# Mutating a nanobody against Cupin

The target is Cupin: MKVNVDDISGTLVKDNETYVVFDNTTLNKLILSKTILYPEKSTTGHKHPGQEEIYHFVHGHGTIEVDALTQEVSPGSIVLINDGAFHRVHNVSSYENLVFVCIFDGKRDH

The starting nanobody, numbered sequentially like the target: DVQLQASGGGSVQAGGSLRLSCVASQNILKFQLTGWYRQVPGSQRERVALIQGDKIEYAGSVEGRFTISRDNAKNSIYLQMNNLKPEDSAVYYCRALNNDEYWGQGTQVTVSS

All structures and binding changes described here are computed predictions, not experimental observations.

1. L97K is predicted to diminish binding greatly. In the starting design, which is the current lead, Leu97 of the binder's CDR3 rests against Val20, Phe22 and Ile36, three hydrophobic residues on the target's strands. With lysine there, the complex cannot be modelled reliably. A likely reason is that a charged amino group gives up its surrounding water and gets little in return from such a greasy patch. The lead keeps its leucine.

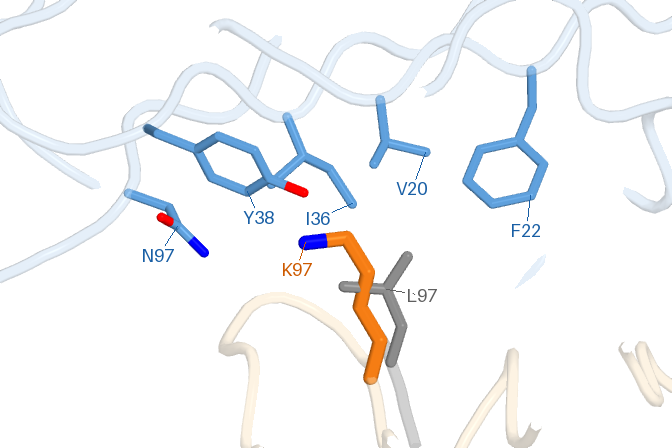
L97K beside target Val20, Phe22, Ile36, Tyr38 and Asn97, with the old side chain in gray, the new one in orange and target residues in blue, as in all the close-ups. In every panel, a dashed line is a polar contact in that particular model; some don't hold up in repeat predictions, and the text doesn't count them.

2. With Q32W/L97Y, predicted binding is sharply reduced. Binder Gln32, in CDR1, lies against target Asp7 and Phe22 and hydrogen bonds to Lys34, while Leu97 covers the hydrophobic patch. The variant has no dependable binding geometry. Two large aromatic side chains may crowd the area around target Phe22, but the loss cannot be assigned to either alone, and neither is kept.

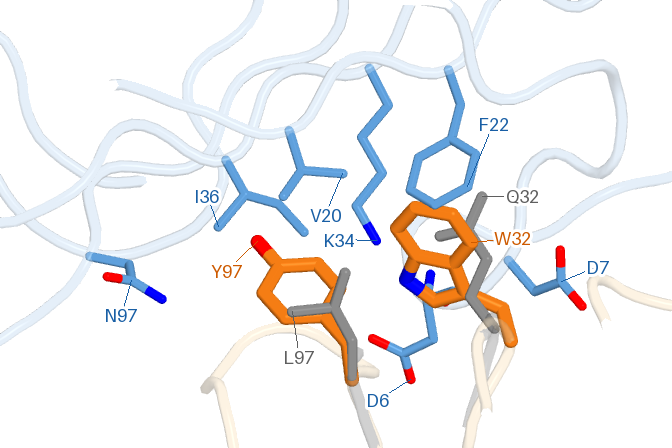
Q32W/L97Y, laid onto the earlier design's pose, with target Asp6, Asp7, Val20, Phe22, Lys34, Ile36 and Asn97.

3. Q52N is predicted to boost binding. Binder Gln52, in CDR2, hydrogen bonds to the backbone of target Gly10 and touches Phe22, and asparagine does both with a side chain one carbon shorter. Elsewhere, binder Leu97 loses its contact with Phe22, and binder Asn99 its hydrogen bond to target Lys34, so the contacts do not account for the gain. Possibly the shorter amide gives up less freedom of motion on binding. This design becomes the current lead.

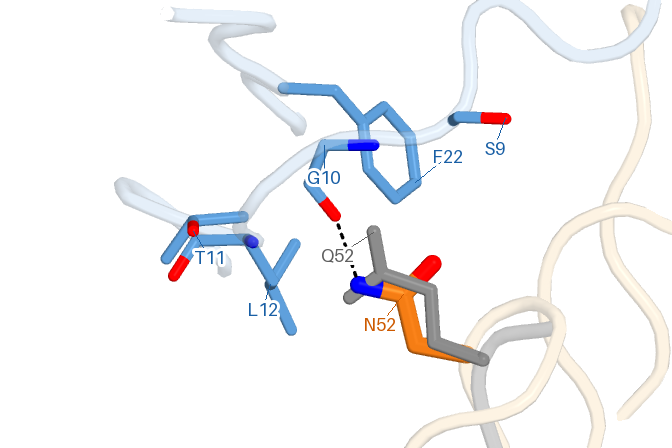
Q52N with target Ser9, Gly10, Thr11, Leu12 and Phe22.

4. K55R leaves predicted binding essentially unchanged. Lys55, in the binder's CDR2, only grazes target Gly10 and Thr11, and arginine brushes the same pair plus Ser9. Exchanging one long, positive side chain for another seems to matter little at this edge of the interface. Lysine stays.

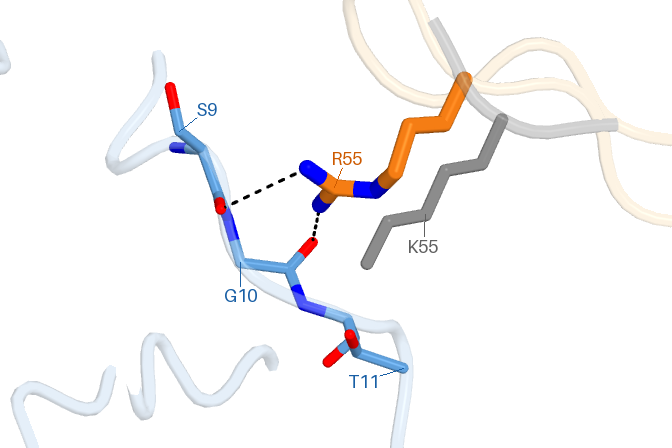
K55R with target Ser9, Gly10 and Thr11.

5. L33F/N99Y is far inferior by the score. In the current lead, CDR1 Leu33 leans on target Phe22. CDR3 Asn99 sits against target His59 and Val99, and makes a backbone hydrogen bond with target Asn97. Once both binder residues are aromatic, no convincing bound arrangement emerges. Either ring could be a poor fit, and the pair is dropped.

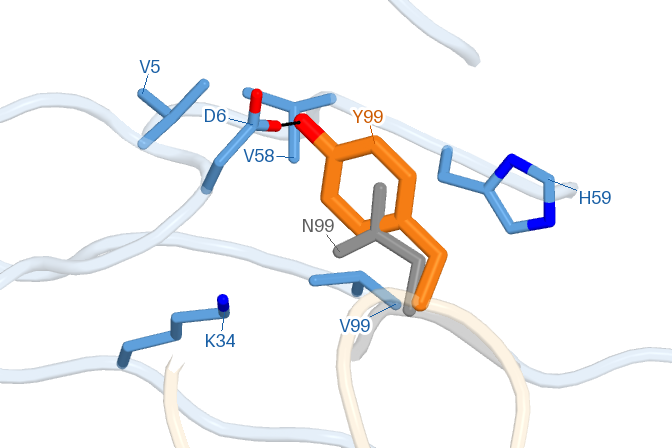
N99Y with target Val5, Asp6, Lys34, Val58, His59 and Val99.

6. Predicted binding is greatly reduced by G53I/R95L. Binder Gly53, in CDR2, just reaches target Asp7, whereas Arg95, in CDR3, forms a salt bridge with target Asp15 and a hydrogen bond with Tyr38. The variant's placement on the target is uncertain. Leucine can make neither of arginine's polar interactions, and a branched isoleucine may not suit the space or backbone shape of a glycine. Both explanations are plausible, and neither mutation is carried forward.

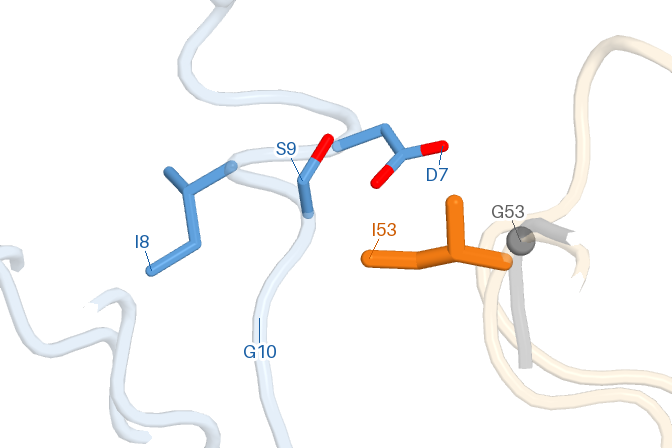
G53I, laid onto the earlier design's pose, with target Asp7, Ile8, Ser9 and Gly10.

7. For N99F, predicted binding is improved. Phenylalanine in this CDR3 position preserves asparagine's contacts with target His59 and Val99 and the backbone hydrogen bond to target Asn97, and it also reaches Val5 and Val58. Binder Gln32 gains a hydrogen bond to the backbone of target Ile8, while binder Leu33 loses contact with Phe22. The ring probably helps by covering a valine-rich surface that the small amide leaves partly bare. An aromatic ring evidently fits here, so the loss in design 5 may stem from tyrosine's hydroxyl, from L33F, or from both. Phe99 joins the lead.

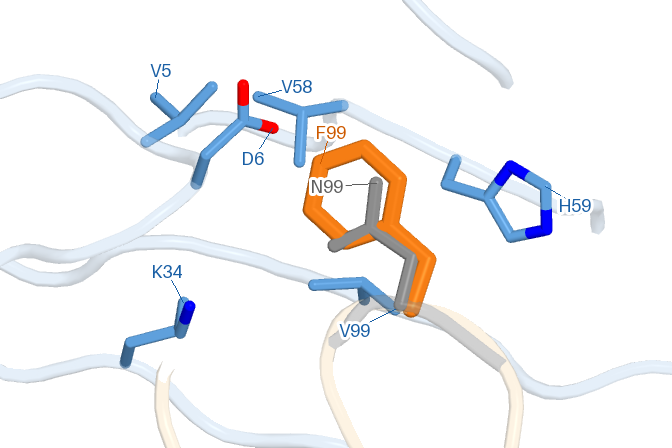
N99F with target Val5, Asp6, Lys34, Val58, His59 and Val99.

8. K55D is predicted to diminish binding. The light touch of binder Lys55 on target Gly10 and Thr11 disappears, as the short aspartate makes no lasting contact. Since arginine is tolerated here, this CDR2 position appears to prefer length, positive charge or both, perhaps because the neighbouring target loop carries the acidic Asp6 and Asp7. The lead is unchanged.

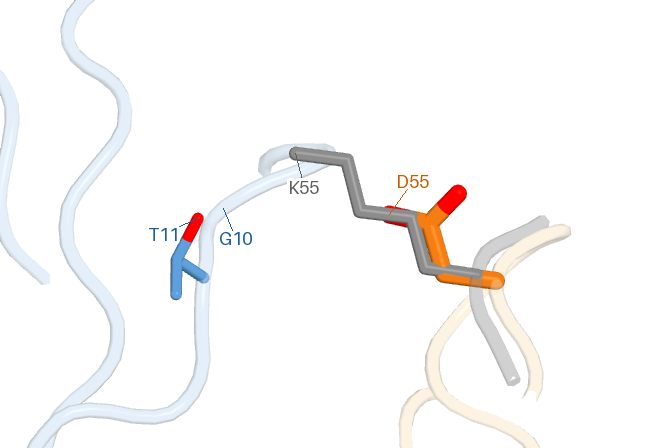
K55D with target Gly10 and Thr11.

9. N98L is inferior by the score. Asn98, in the binder's CDR3, lies against target Asp6 and hydrogen bonds to both Asp6 and Lys34. Leucine still touches Asp6, but its side chain cannot form either bond. Binder Gln32 also loses its hydrogen bonds to the backbone of target Ile8 and Ser9. A nonpolar group seems a poor partner for these charged target residues, and the mutation is set aside.

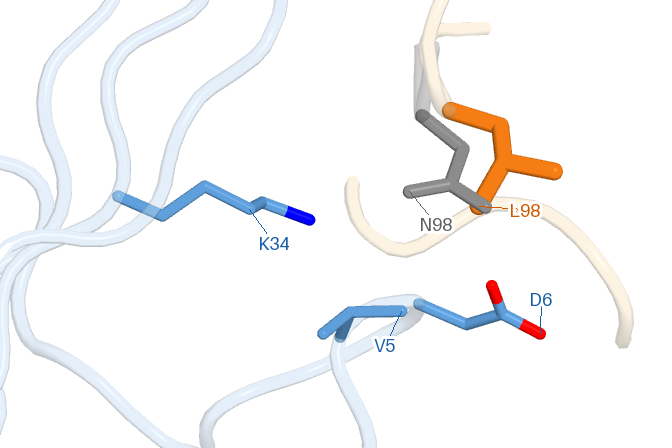
N98L with target Val5, Asp6 and Lys34.

10. R95K reduces predicted binding. Lysine in this CDR3 position retains the salt bridge with target Asp15 and the hydrogen bond with Tyr38, and binder Gln44 even gains a hydrogen bond to target Glu17. The contacts alone therefore do not explain the decline. Arginine's flat guanidinium group offers several hydrogen bond donors, and may span the two partners with better geometry than a single amino group can. Arg95 remains.

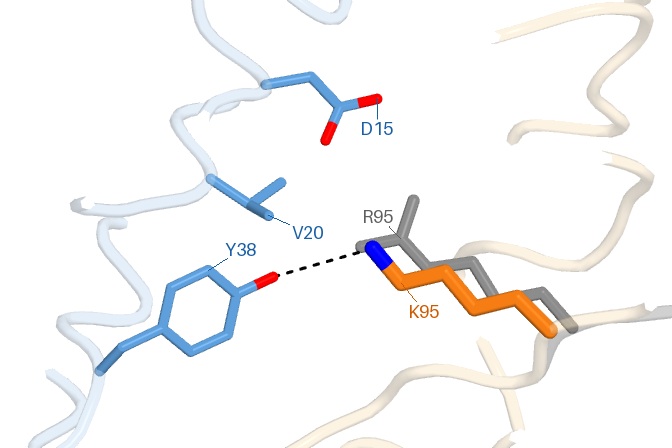
R95K with target Asp15, Val20 and Tyr38.

11. L50Y/N98R is predicted to boost binding. In CDR2, Leu50 hardly reaches target Leu12, but tyrosine packs against it. In CDR3, arginine trades the hydrogen bonds of Asn98 to target Asp6 and Lys34 for a salt bridge with Asp6. Binder Lys55 also picks up a hydrogen bond to the backbone of target Gly10. Better hydrophobic coverage and a complementary charge could each contribute, though their shares cannot be separated. Both mutations enter the current lead.

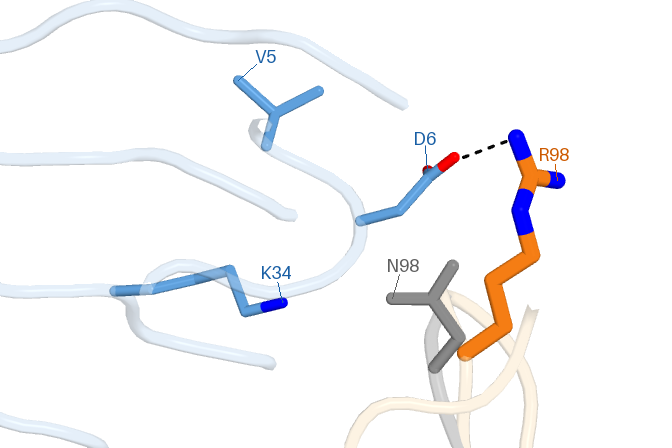
N98R with target Val5, Asp6 and Lys34.

12. Q32M/R95K is predicted to diminish binding severely. In the current lead, CDR1 Gln32 hydrogen bonds to target Asp7, Lys34 and the backbone of Ile8 and Ser9, and rests against Asp7 and Phe22. CDR3 Arg95 holds target Asp15 and Tyr38. The variant yields no trustworthy model of the complex. R95K alone did less harm in an earlier lead, which suggests that losing the glutamine adds to the damage: methionine is similar in size but lacks the amide for such a network. Neither mutation is retained.

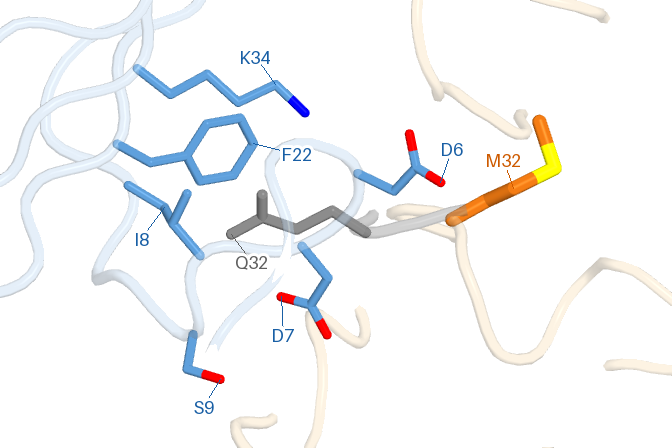
Q32M with target Asp6, Asp7, Ile8, Ser9, Phe22 and Lys34.

13. Y50L/L97Y is markedly inferior by the score. It removes the CDR2 tyrosine that covers target Leu12, and replaces the CDR3 leucine lying on target Val20, Phe22 and Ile36. How the variant would bind is left unresolved. Earlier leads accommodate Leu50, while L97Y also features in the large loss of design 2, so suspicion falls mainly on Tyr97, although it is not tested alone. Together with L97K, this suggests that the patch prefers a compact, nonpolar side chain. The lead stays as it is.

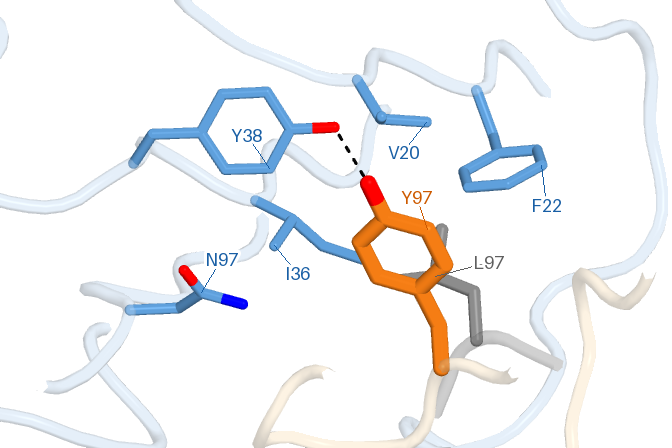
L97Y with target Val20, Phe22, Ile36, Tyr38 and Asn97.

14. I28L is superior by the score. Neither isoleucine nor leucine at this CDR1 position makes a persistent contact with the target, so the contacts offer no explanation. Moving the side chain's branch point might subtly alter the loop that presents binder Gln32 and Leu33, but that is conjecture. Leu28 is carried forward.

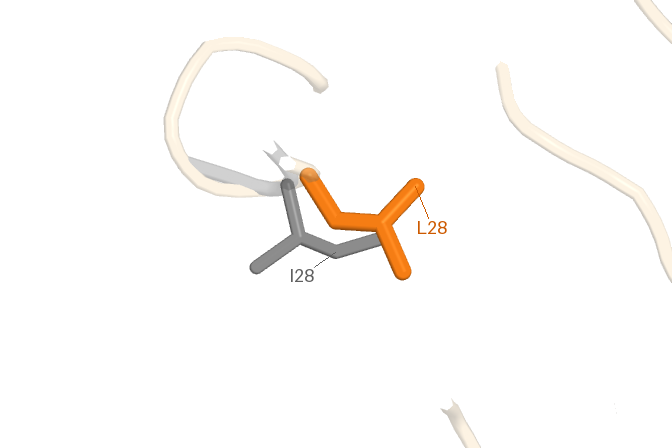
I28L, with no target residue near enough to be drawn.

15. With K30R/I56L, predicted binding stays about the same. In CDR1, lysine and arginine at position 30 both merely skim target Asp6. In CDR2, neither residue at position 56 engages the target steadily. Binder Leu33 gains contacts with target Leu12 and Phe22, without a clear benefit. These conservative exchanges at the periphery are not adopted.

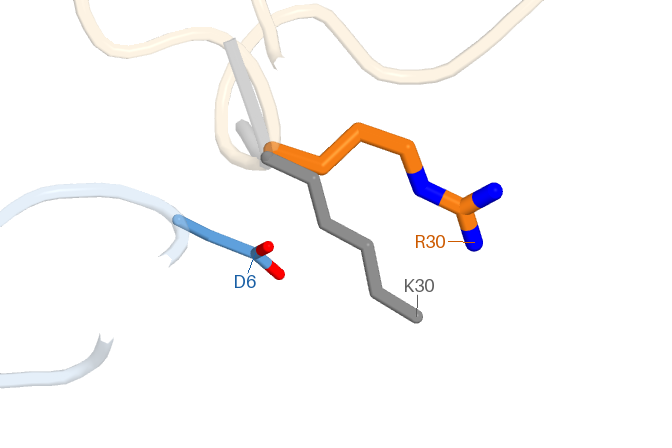
K30R with target Asp6.

16. Predicted binding is improved by E57I/E101D. Position 57, in the binder's CDR2, has no stable target contact as either glutamate or isoleucine. In CDR3, the shorter Asp101 keeps the hydrogen bond that Glu101 makes with target Tyr38, but no longer packs against it. Binder Leu33 gains contacts with target Leu12 and Phe22, as it does in design 15 without improvement, so the contacts give no clear cause. Removing a negative charge or shortening the link to Tyr38 might help, but neither mutation can be credited alone. Both are kept.

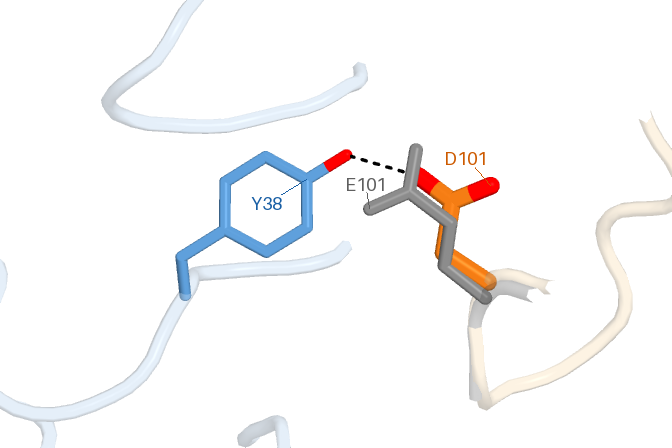
E101D with target Tyr38.

Design 16 is the best overall. It carries I28L/L50Y/Q52N/E57I/N98R/N99F/E101D, is far superior to the starting nanobody by the score, and has a confidently modelled interface.

Its sequence is: DVQLQASGGGSVQAGGSLRLSCVASQNLLKFQLTGWYRQVPGSQRERVAYINGDKIIYAGSVEGRFTISRDNAKNSIYLQMNNLKPEDSAVYYCRALRFDDYWGQGTQVTVSS

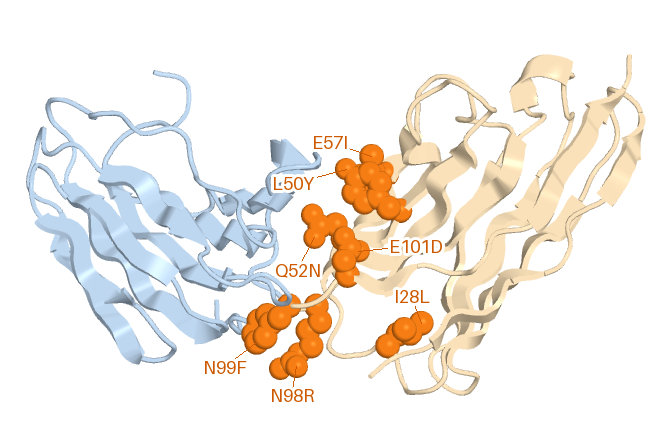
The whole final complex, with the target in pale blue, the binder in pale orange and the side chains that differ from the start as orange spheres.

For this target, the predictions favor hydrophobic side chains matched in size to each patch. Binder Leu97 covers target Val20, Phe22 and Ile36, and binder Phe99 covers target Val5, Val58, His59 and Val99. Binder Leu33 meets target Leu12 and Phe22, and binder Tyr50, introduced together with Arg98, adds packing on Leu12.

Around these patches, the predictions favor specific polar partners. Binder Arg95 links target Asp15 and Tyr38, supported by framework Tyr37 and Arg47 at Asp15 and by Asp101 at Tyr38. Along the target loop from Asp6 to Gly10, the binder offers Arg98 to Asp6, the Gln32 amide to Asp7 and the backbone of Ile8 and Ser9, and the short Asn52 and long Lys55 to the Gly10 backbone.

The single mutations to avoid in the binder, according to the predictions, are lysine at 97 or 95, leucine at 98 and aspartate at 55. Replacing Gln32, or introducing Phe33, Ile53, Leu95, Tyr97 or Tyr99, also looks risky, though that evidence comes only from paired mutations.